Reshaping a minibinder against an FCP1 homology domain

The starting design is a helical minibinder of 76 residues. It lays its first helix across an FCP1 homology domain-containing protein from candidate division MSBL1, with its third helix touching one edge of the site. All structures and effects here come from a prediction model, and real binding may differ.

Target: MEKSKMAEEGKTESSPSLGDEKFEKNLKVGLDVDGVLCEREVTRTPEECVGVERSRVPVPSHEHEIYIVSSRTKDMGEETRVWLAENGVEYEKLILLEEDSFEGLSEGEIEEKQASFKASAVSELDLDVYVEDQPNVRDHLREHCPDCIVLSPSEAQKAWRFSGYEAD

Starting design: QSLAEQKNELEIQVMMLEKMVRKLSKQKGRSEEFTERVVSRAKSILKEAKRKGLFLEGSAQIYQLKDDFLAVVNGQ

Computed backbone of the complex, before any changes:
Amino acid sequence: MEKSKMAEEGKTESSPSLGDEKFEKNLKVGLDVDGVLCEREVTRTPEECVGVERSRVPVPSHEHEIYIVSSRTKDMGEETRVWLAENGVEYEKLILLEEDSFEGLSEGEIEEKQASFKASAVSELDLDVYVEDQPNVRDHLREHCPDCIVLSPSEAQKAWRFSGYEAD
Amino acid sequence: QSLAEQKNELEIQVMMLEKMVRKLSKQKGRSEEFTERVVSRAKSILKEAKRKGLFLEGSAQIYQLKDDFLAVVNGQ
């Protein structure tokens, strides 16, 4: 449903933004793909994106604005978008690493680029919450983005278990 | 171990609730004093529940509590 629906009247204080606040998403939530939305923890090629199992981490898109922030390189973009659509993931934007591919990079170089990229994305998007499976990346984000709540996948499952997935 | 897990979950819920309250309060033009009072009350209630051993894991109570505080900020 469109977020532009009029807010319900009933408060005693006037609002400068009449007509939109009842249906606005609450927080900006960033979700990693690998190790968070899907069971595959490390993805290096387009072929590795295909047929990957969806994890149990909820996507609270009905309550929050969802941004997919993935350290996958641009050559995996199409497969990633297809996979997200196939799994019913709704989101505002998909952000990928600016590199064309991981070819020629050492593991250390990849890890540094991924952590730096994610910190930049969190800051530029002004994310309130970010879910990340790698402990070293979570530590880096907590140092550089102190206003963002950084969660592990298991913490995210606890945080959003009432978002409709558990309803009888 | 389950107490540590429940504590961690409660901390996450309080952190998220605080952010939601602050964002909605700004949107609604609430004063800083009103906003801090709502945040403080919400934190106190959740902290007291933890101290008394009232476990909210798997309970709709924490969801309802969040909705109640957001409704207060929204003017309901």

On the binder's first helix, Ile12, Met15, Met16 and Met20 supply nonpolar contacts, while Glu9, Lys19 and Lys23 pair with opposite charges on the target. The third helix meets the target's Arg161 and Phe162. Each step mutates the working design, meaning the best so far.

We begin with leucine in place of both Glu5, which grazes the target's Lys158, and Lys23, which forms a salt bridge with its Asp128. The variant is predicted to bind more loosely. The pose shifts, Leu5 still only brushes Lys158, and Leu23 rests on the target's Asn26. The lost charge pair is a likely cause, though the two mutations cannot be separated.

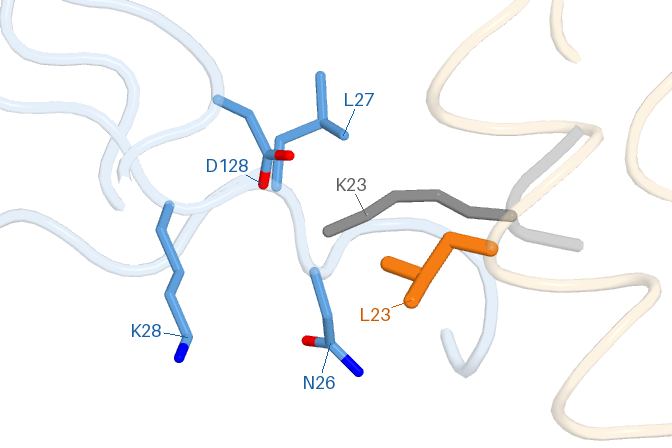
Leucine in place of Lys23 near the target's Asn26 and Asp128, with the old side chain gray, the new one orange and target residues blue. Here and below, any dashes link polar atoms that lie close in one sampled model; the text goes by what most predictions agree on, which may be fewer bonds.

Next comes phenylalanine in place of Met15, which packs against the target's Ile149, with arginine in place of Gln76, which has no steady contact. The pair is computed to underperform the working design by a wide margin. The binder moves, Phe15 hardly reaches Ile149, and Arg76 finds no partner. A rigid ring may fit poorly where a flexible chain lay, although Arg76 could share the blame.

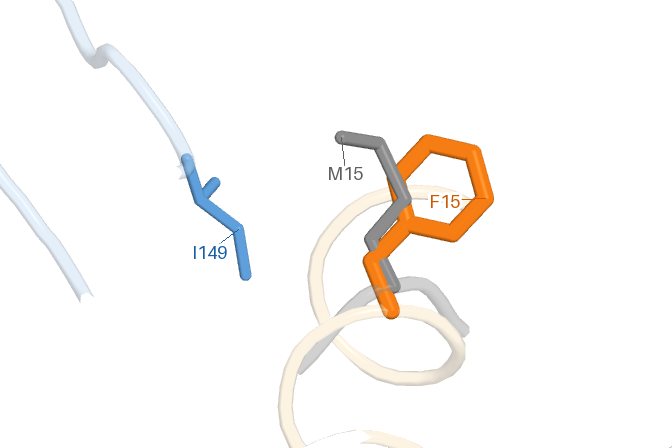
Phenylalanine in place of Met15, beside the target's Ile149.

The third step puts glutamate in place of Lys23, the partner of the target's Asp128. Predicted binding is far weaker, and no reliable pose emerges. Two negative charges would probably repel here. Together with the leucine variant, this argues for a positive charge at 23.

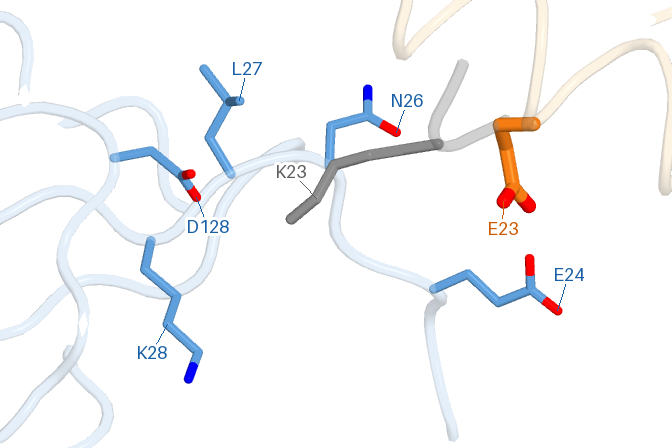
Glutamate in place of Lys23, with the target's Glu24, Asn26 and Asp128.

Now arginine goes in place of Met20, which lies on the target's Asn26 and Leu27, and glycine in place of Ser59, which skims its Phe162. The model expects looser binding. In a shifted pose, Arg20 keeps both neighbors and adds a backbone hydrogen bond to Asn26, packing on the target's His64 and a salt bridge to its Glu63. Gly59 still skims Phe162. These gains don't explain the loss; burying a charge could be costly, as could glycine in a helix.

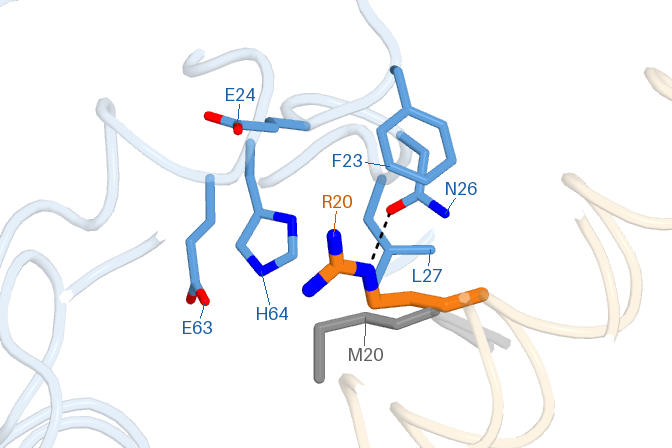
Arginine in place of Met20, among the target's Asn26, Leu27, Glu63 and His64.

Phenylalanine in place of Glu57 alters a residue that forms a salt bridge with the target's Arg161. In the prediction, it roughly matches the working design and is not kept. Phe57 has no lasting contact, but the binder's Ser59 settles onto Phe162 as the pose moves. The bridge seems dispensable.

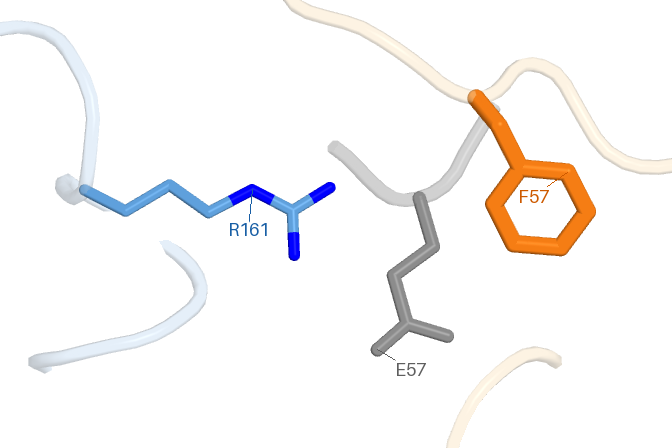
Phenylalanine in place of Glu57, near the target's Arg161.

Then we have arginine in place of Met16, which packs against the target's Trp160. This binder is expected to bind far more weakly, and the model cannot place it with confidence. The surrounding patch is largely nonpolar, so it probably offers a charge little compensation for leaving water.

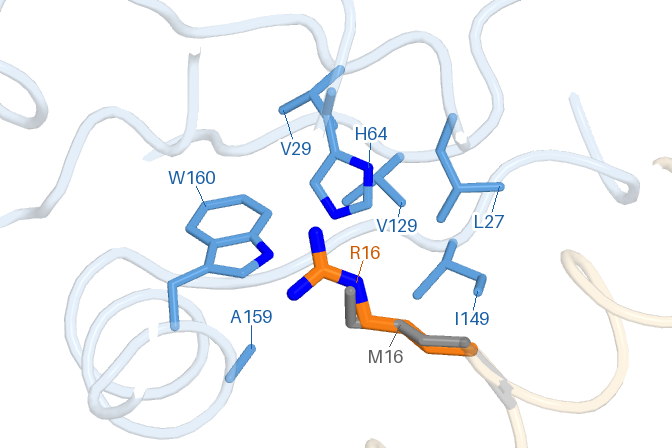
Arginine in place of Met16, laid onto the earlier design's pose, with the target's Leu27, Val129, Ile149 and Trp160.

The next step combines tyrosine in place of Leu56, which has no steady contact, and asparagine in place of Glu57, a partner of the target's Arg161. Predicted binding is much like the working design's, so neither stays. The pose shifts and neither new residue holds on to the target, again suggesting that the Glu57 bridge matters little.

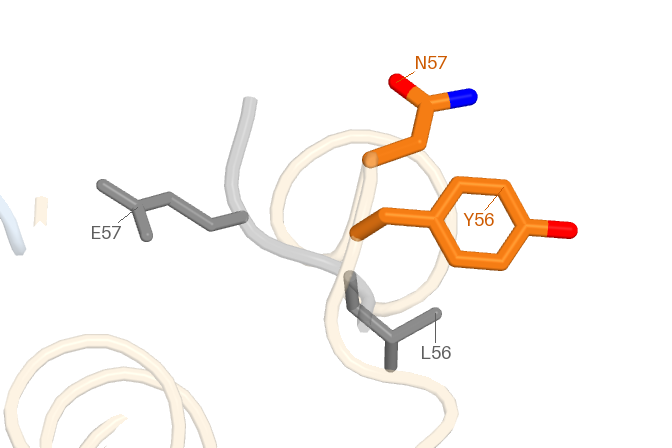
Tyrosine in place of Leu56 and asparagine in place of Glu57, with the old binder laid onto the new pose.

Arginine in place of Glu9 changes a residue that packs on the target's Lys158 and also pairs with Arg161. It is computed to underperform. Arg9 still lies on Lys158, but the bridge is gone and the pose moves, with the binder's Tyr63 gaining a hydrogen bond to Arg161's backbone. A positive charge likely sits badly beside two others.

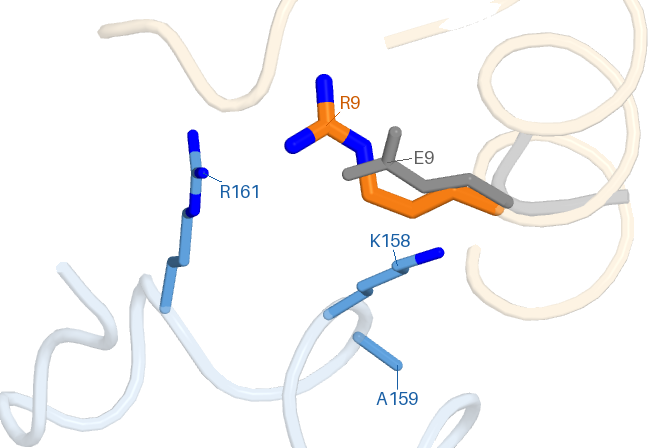
Arginine in place of Glu9, with the target's Lys158, Ala159 and Arg161.

Glutamine goes in place of Tyr63, whose ring rests on the target's Phe162. The variant is predicted to bind about as strongly and is set aside. Gln63 only grazes the target's Glu63 and Ser163, while the binder's Ser59 moves onto Phe162, perhaps making up for the ring.

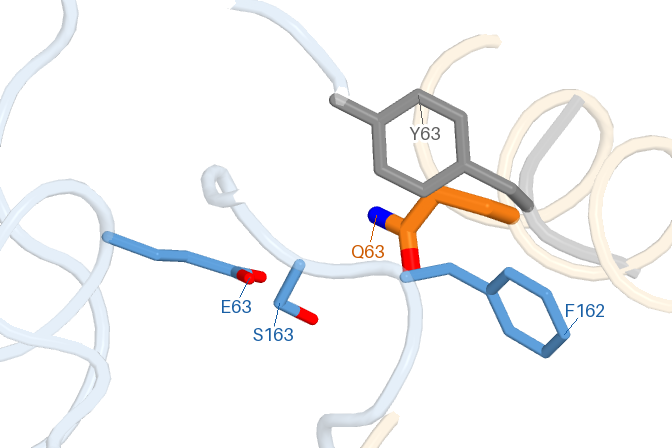
Glutamine in place of Tyr63, near the target's Glu63, Phe162 and Ser163.

Next are aspartate in place of Asn8, which hydrogen bonds to the target's Glu155, and arginine in place of Leu24, which has no steady contact. The model expects tighter binding, and both enter the working design. Arg24 hydrogen bonds to the target's Asn26, while Asp8 merely brushes its Lys158. In the new pose, the binder's Ile12 trades the target's Leu151 for Lys158 and Ala159. Arginine's reach to a polar loop may help, but neither mutation is tested alone.

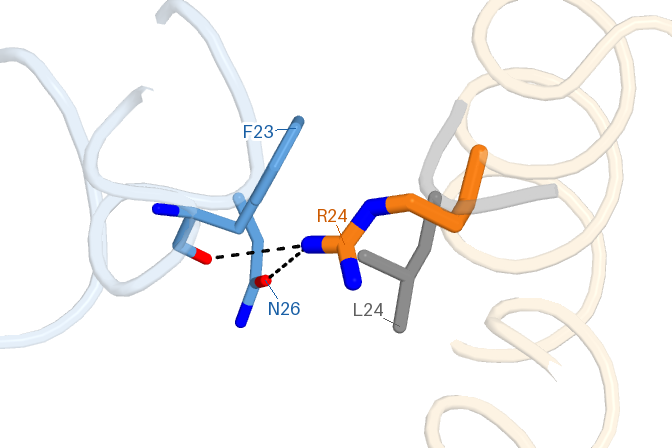
Arginine in place of Leu24, with the target's Phe23 and Asn26.

Isoleucine in place of Met20 changes the side chain on the target's Asn26 and Leu27. It about matches the working design in the prediction, and methionine stays. Ile20 touches the same two residues, so either nonpolar shape appears to serve.

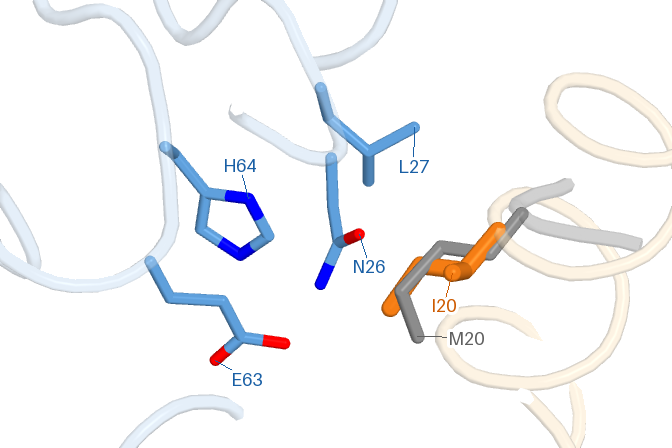
Isoleucine in place of Met20, with the target's Asn26, Leu27, Glu63 and His64.

Then comes leucine in place of Ile12, which packs on the target's Glu155, Lys158 and Ala159, with asparagine in place of Tyr63, which now touches its Phe162 and hydrogen bonds to its Ser163. Computed binding is about as strong, and neither is kept. Leu12 preserves the packing, as a close relative might, while Asn63 scarcely touches the target.

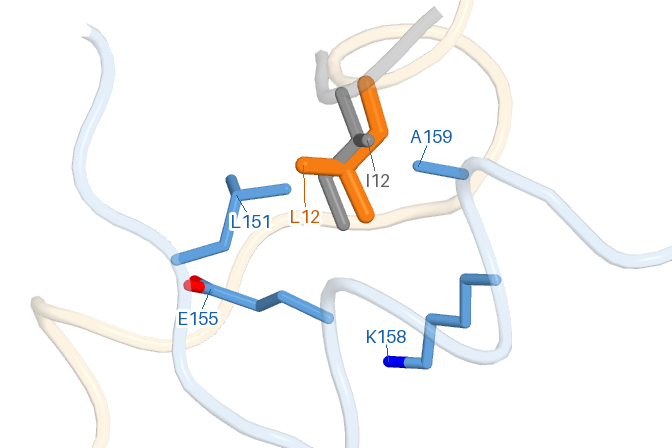
Leucine in place of Ile12, with the target's Leu151, Glu155, Lys158 and Ala159.

Glutamine in place of Tyr63 returns, this time where tyrosine contacts both the target's Phe162 and Ser163. It is predicted to bind much like the working design, which stands. Gln63 packs on Phe162 without the hydrogen bond, and the pose shifts, moving the binder's Met16 from the target's Trp160 to Ala159. An aromatic ring seems unnecessary at 63.

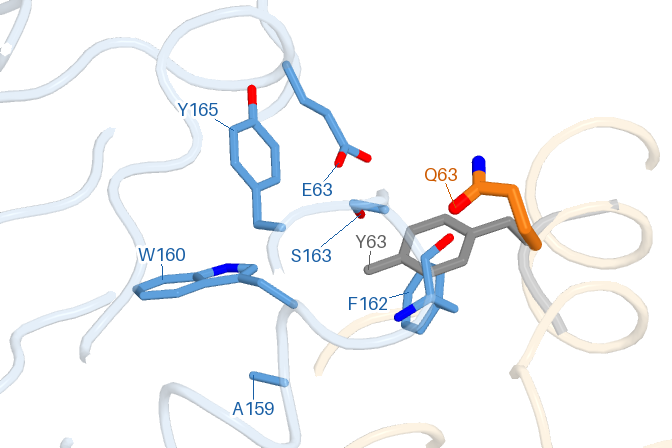
Glutamine in place of Tyr63, with the target's Glu63, Trp160, Phe162 and Ser163.

Methionine goes in place of Ser59, which currently packs on the target's Phe162. It is computed to outperform the working design and is carried forward. Met59 has no steady target contact, but the binder resettles: its Asp8 forms a salt bridge with the target's Lys158, and its Ile12 returns to Leu151. The benefit is probably indirect, perhaps because methionine favors a helix more than serine does.

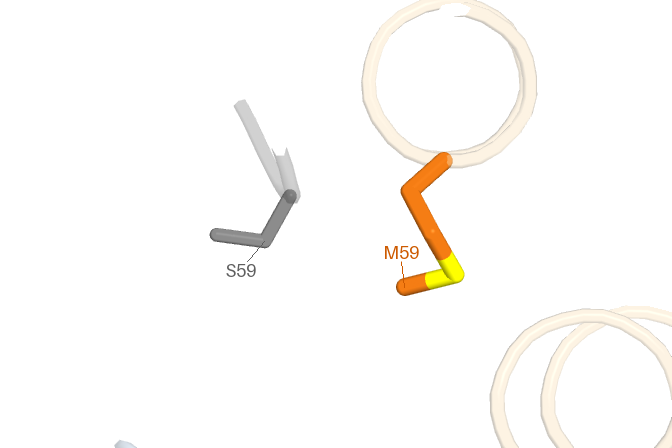
Methionine in place of Ser59, with the old binder laid onto the new pose.

Arginine goes in place of Tyr63, which by now has no steady target contact. Predicted binding is stronger, and the mutation is kept. Arg63 packs on the target's Phe162 and the binder's Met16 gains the target's Ile149, though Asp8 loses its bridge. A positive group against an aromatic ring is often favorable, which may explain the gain.

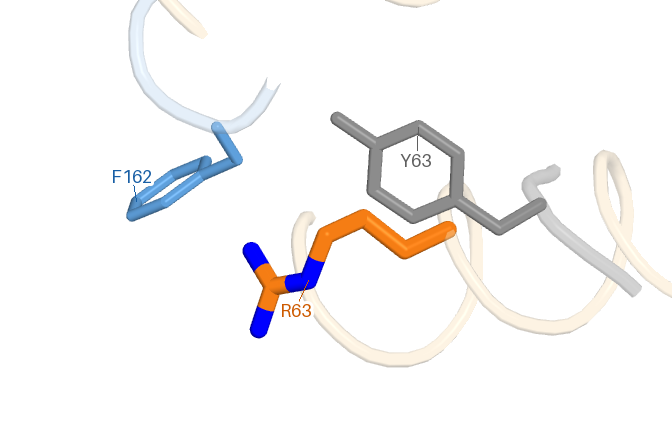
Arginine in place of Tyr63, beside the target's Phe162.

The best design carries Asp8, Arg24, Met59 and Arg63. It is predicted to bind far better than the start, with a confidently modelled interface.

Final design: QSLAEQKDELEIQVMMLEKMVRKRSKQKGRSEEFTERVVSRAKSILKEAKRKGLFLEGMAQIRQLKDDFLAVVNGQ

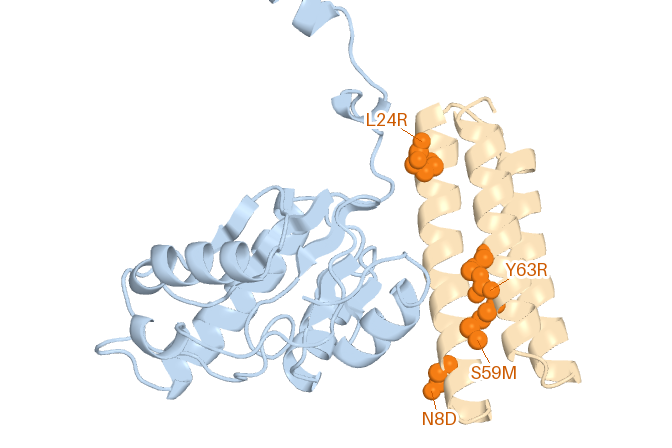
The final complex, with the target pale blue, the binder pale orange and side chains that differ from the start as orange spheres.

The predictions favor a nonpolar stripe on the binder's first helix: isoleucine or leucine at 12, methionine at 15 and 16 against the target's Ile149 and Trp160, and methionine or isoleucine at 20 against its Leu27. Around that stripe they favor complementary charges and polar contacts. The binder's Glu9 faces the target's Arg161, its Lys19 and Lys23 lie against Asp128, and its Arg24 and Lys28 pair with the target's Glu24.

On the binder's third helix they favor methionine at 59 and, in that setting, arginine at 63 against the target's Phe162, while 56 and 57 look tolerant. They disfavor reversing the charge at 9 or 23 and putting arginine at 16. Phenylalanine at 15, arginine at 20 and leucine at 23 also look risky, though each is seen only alongside another mutation.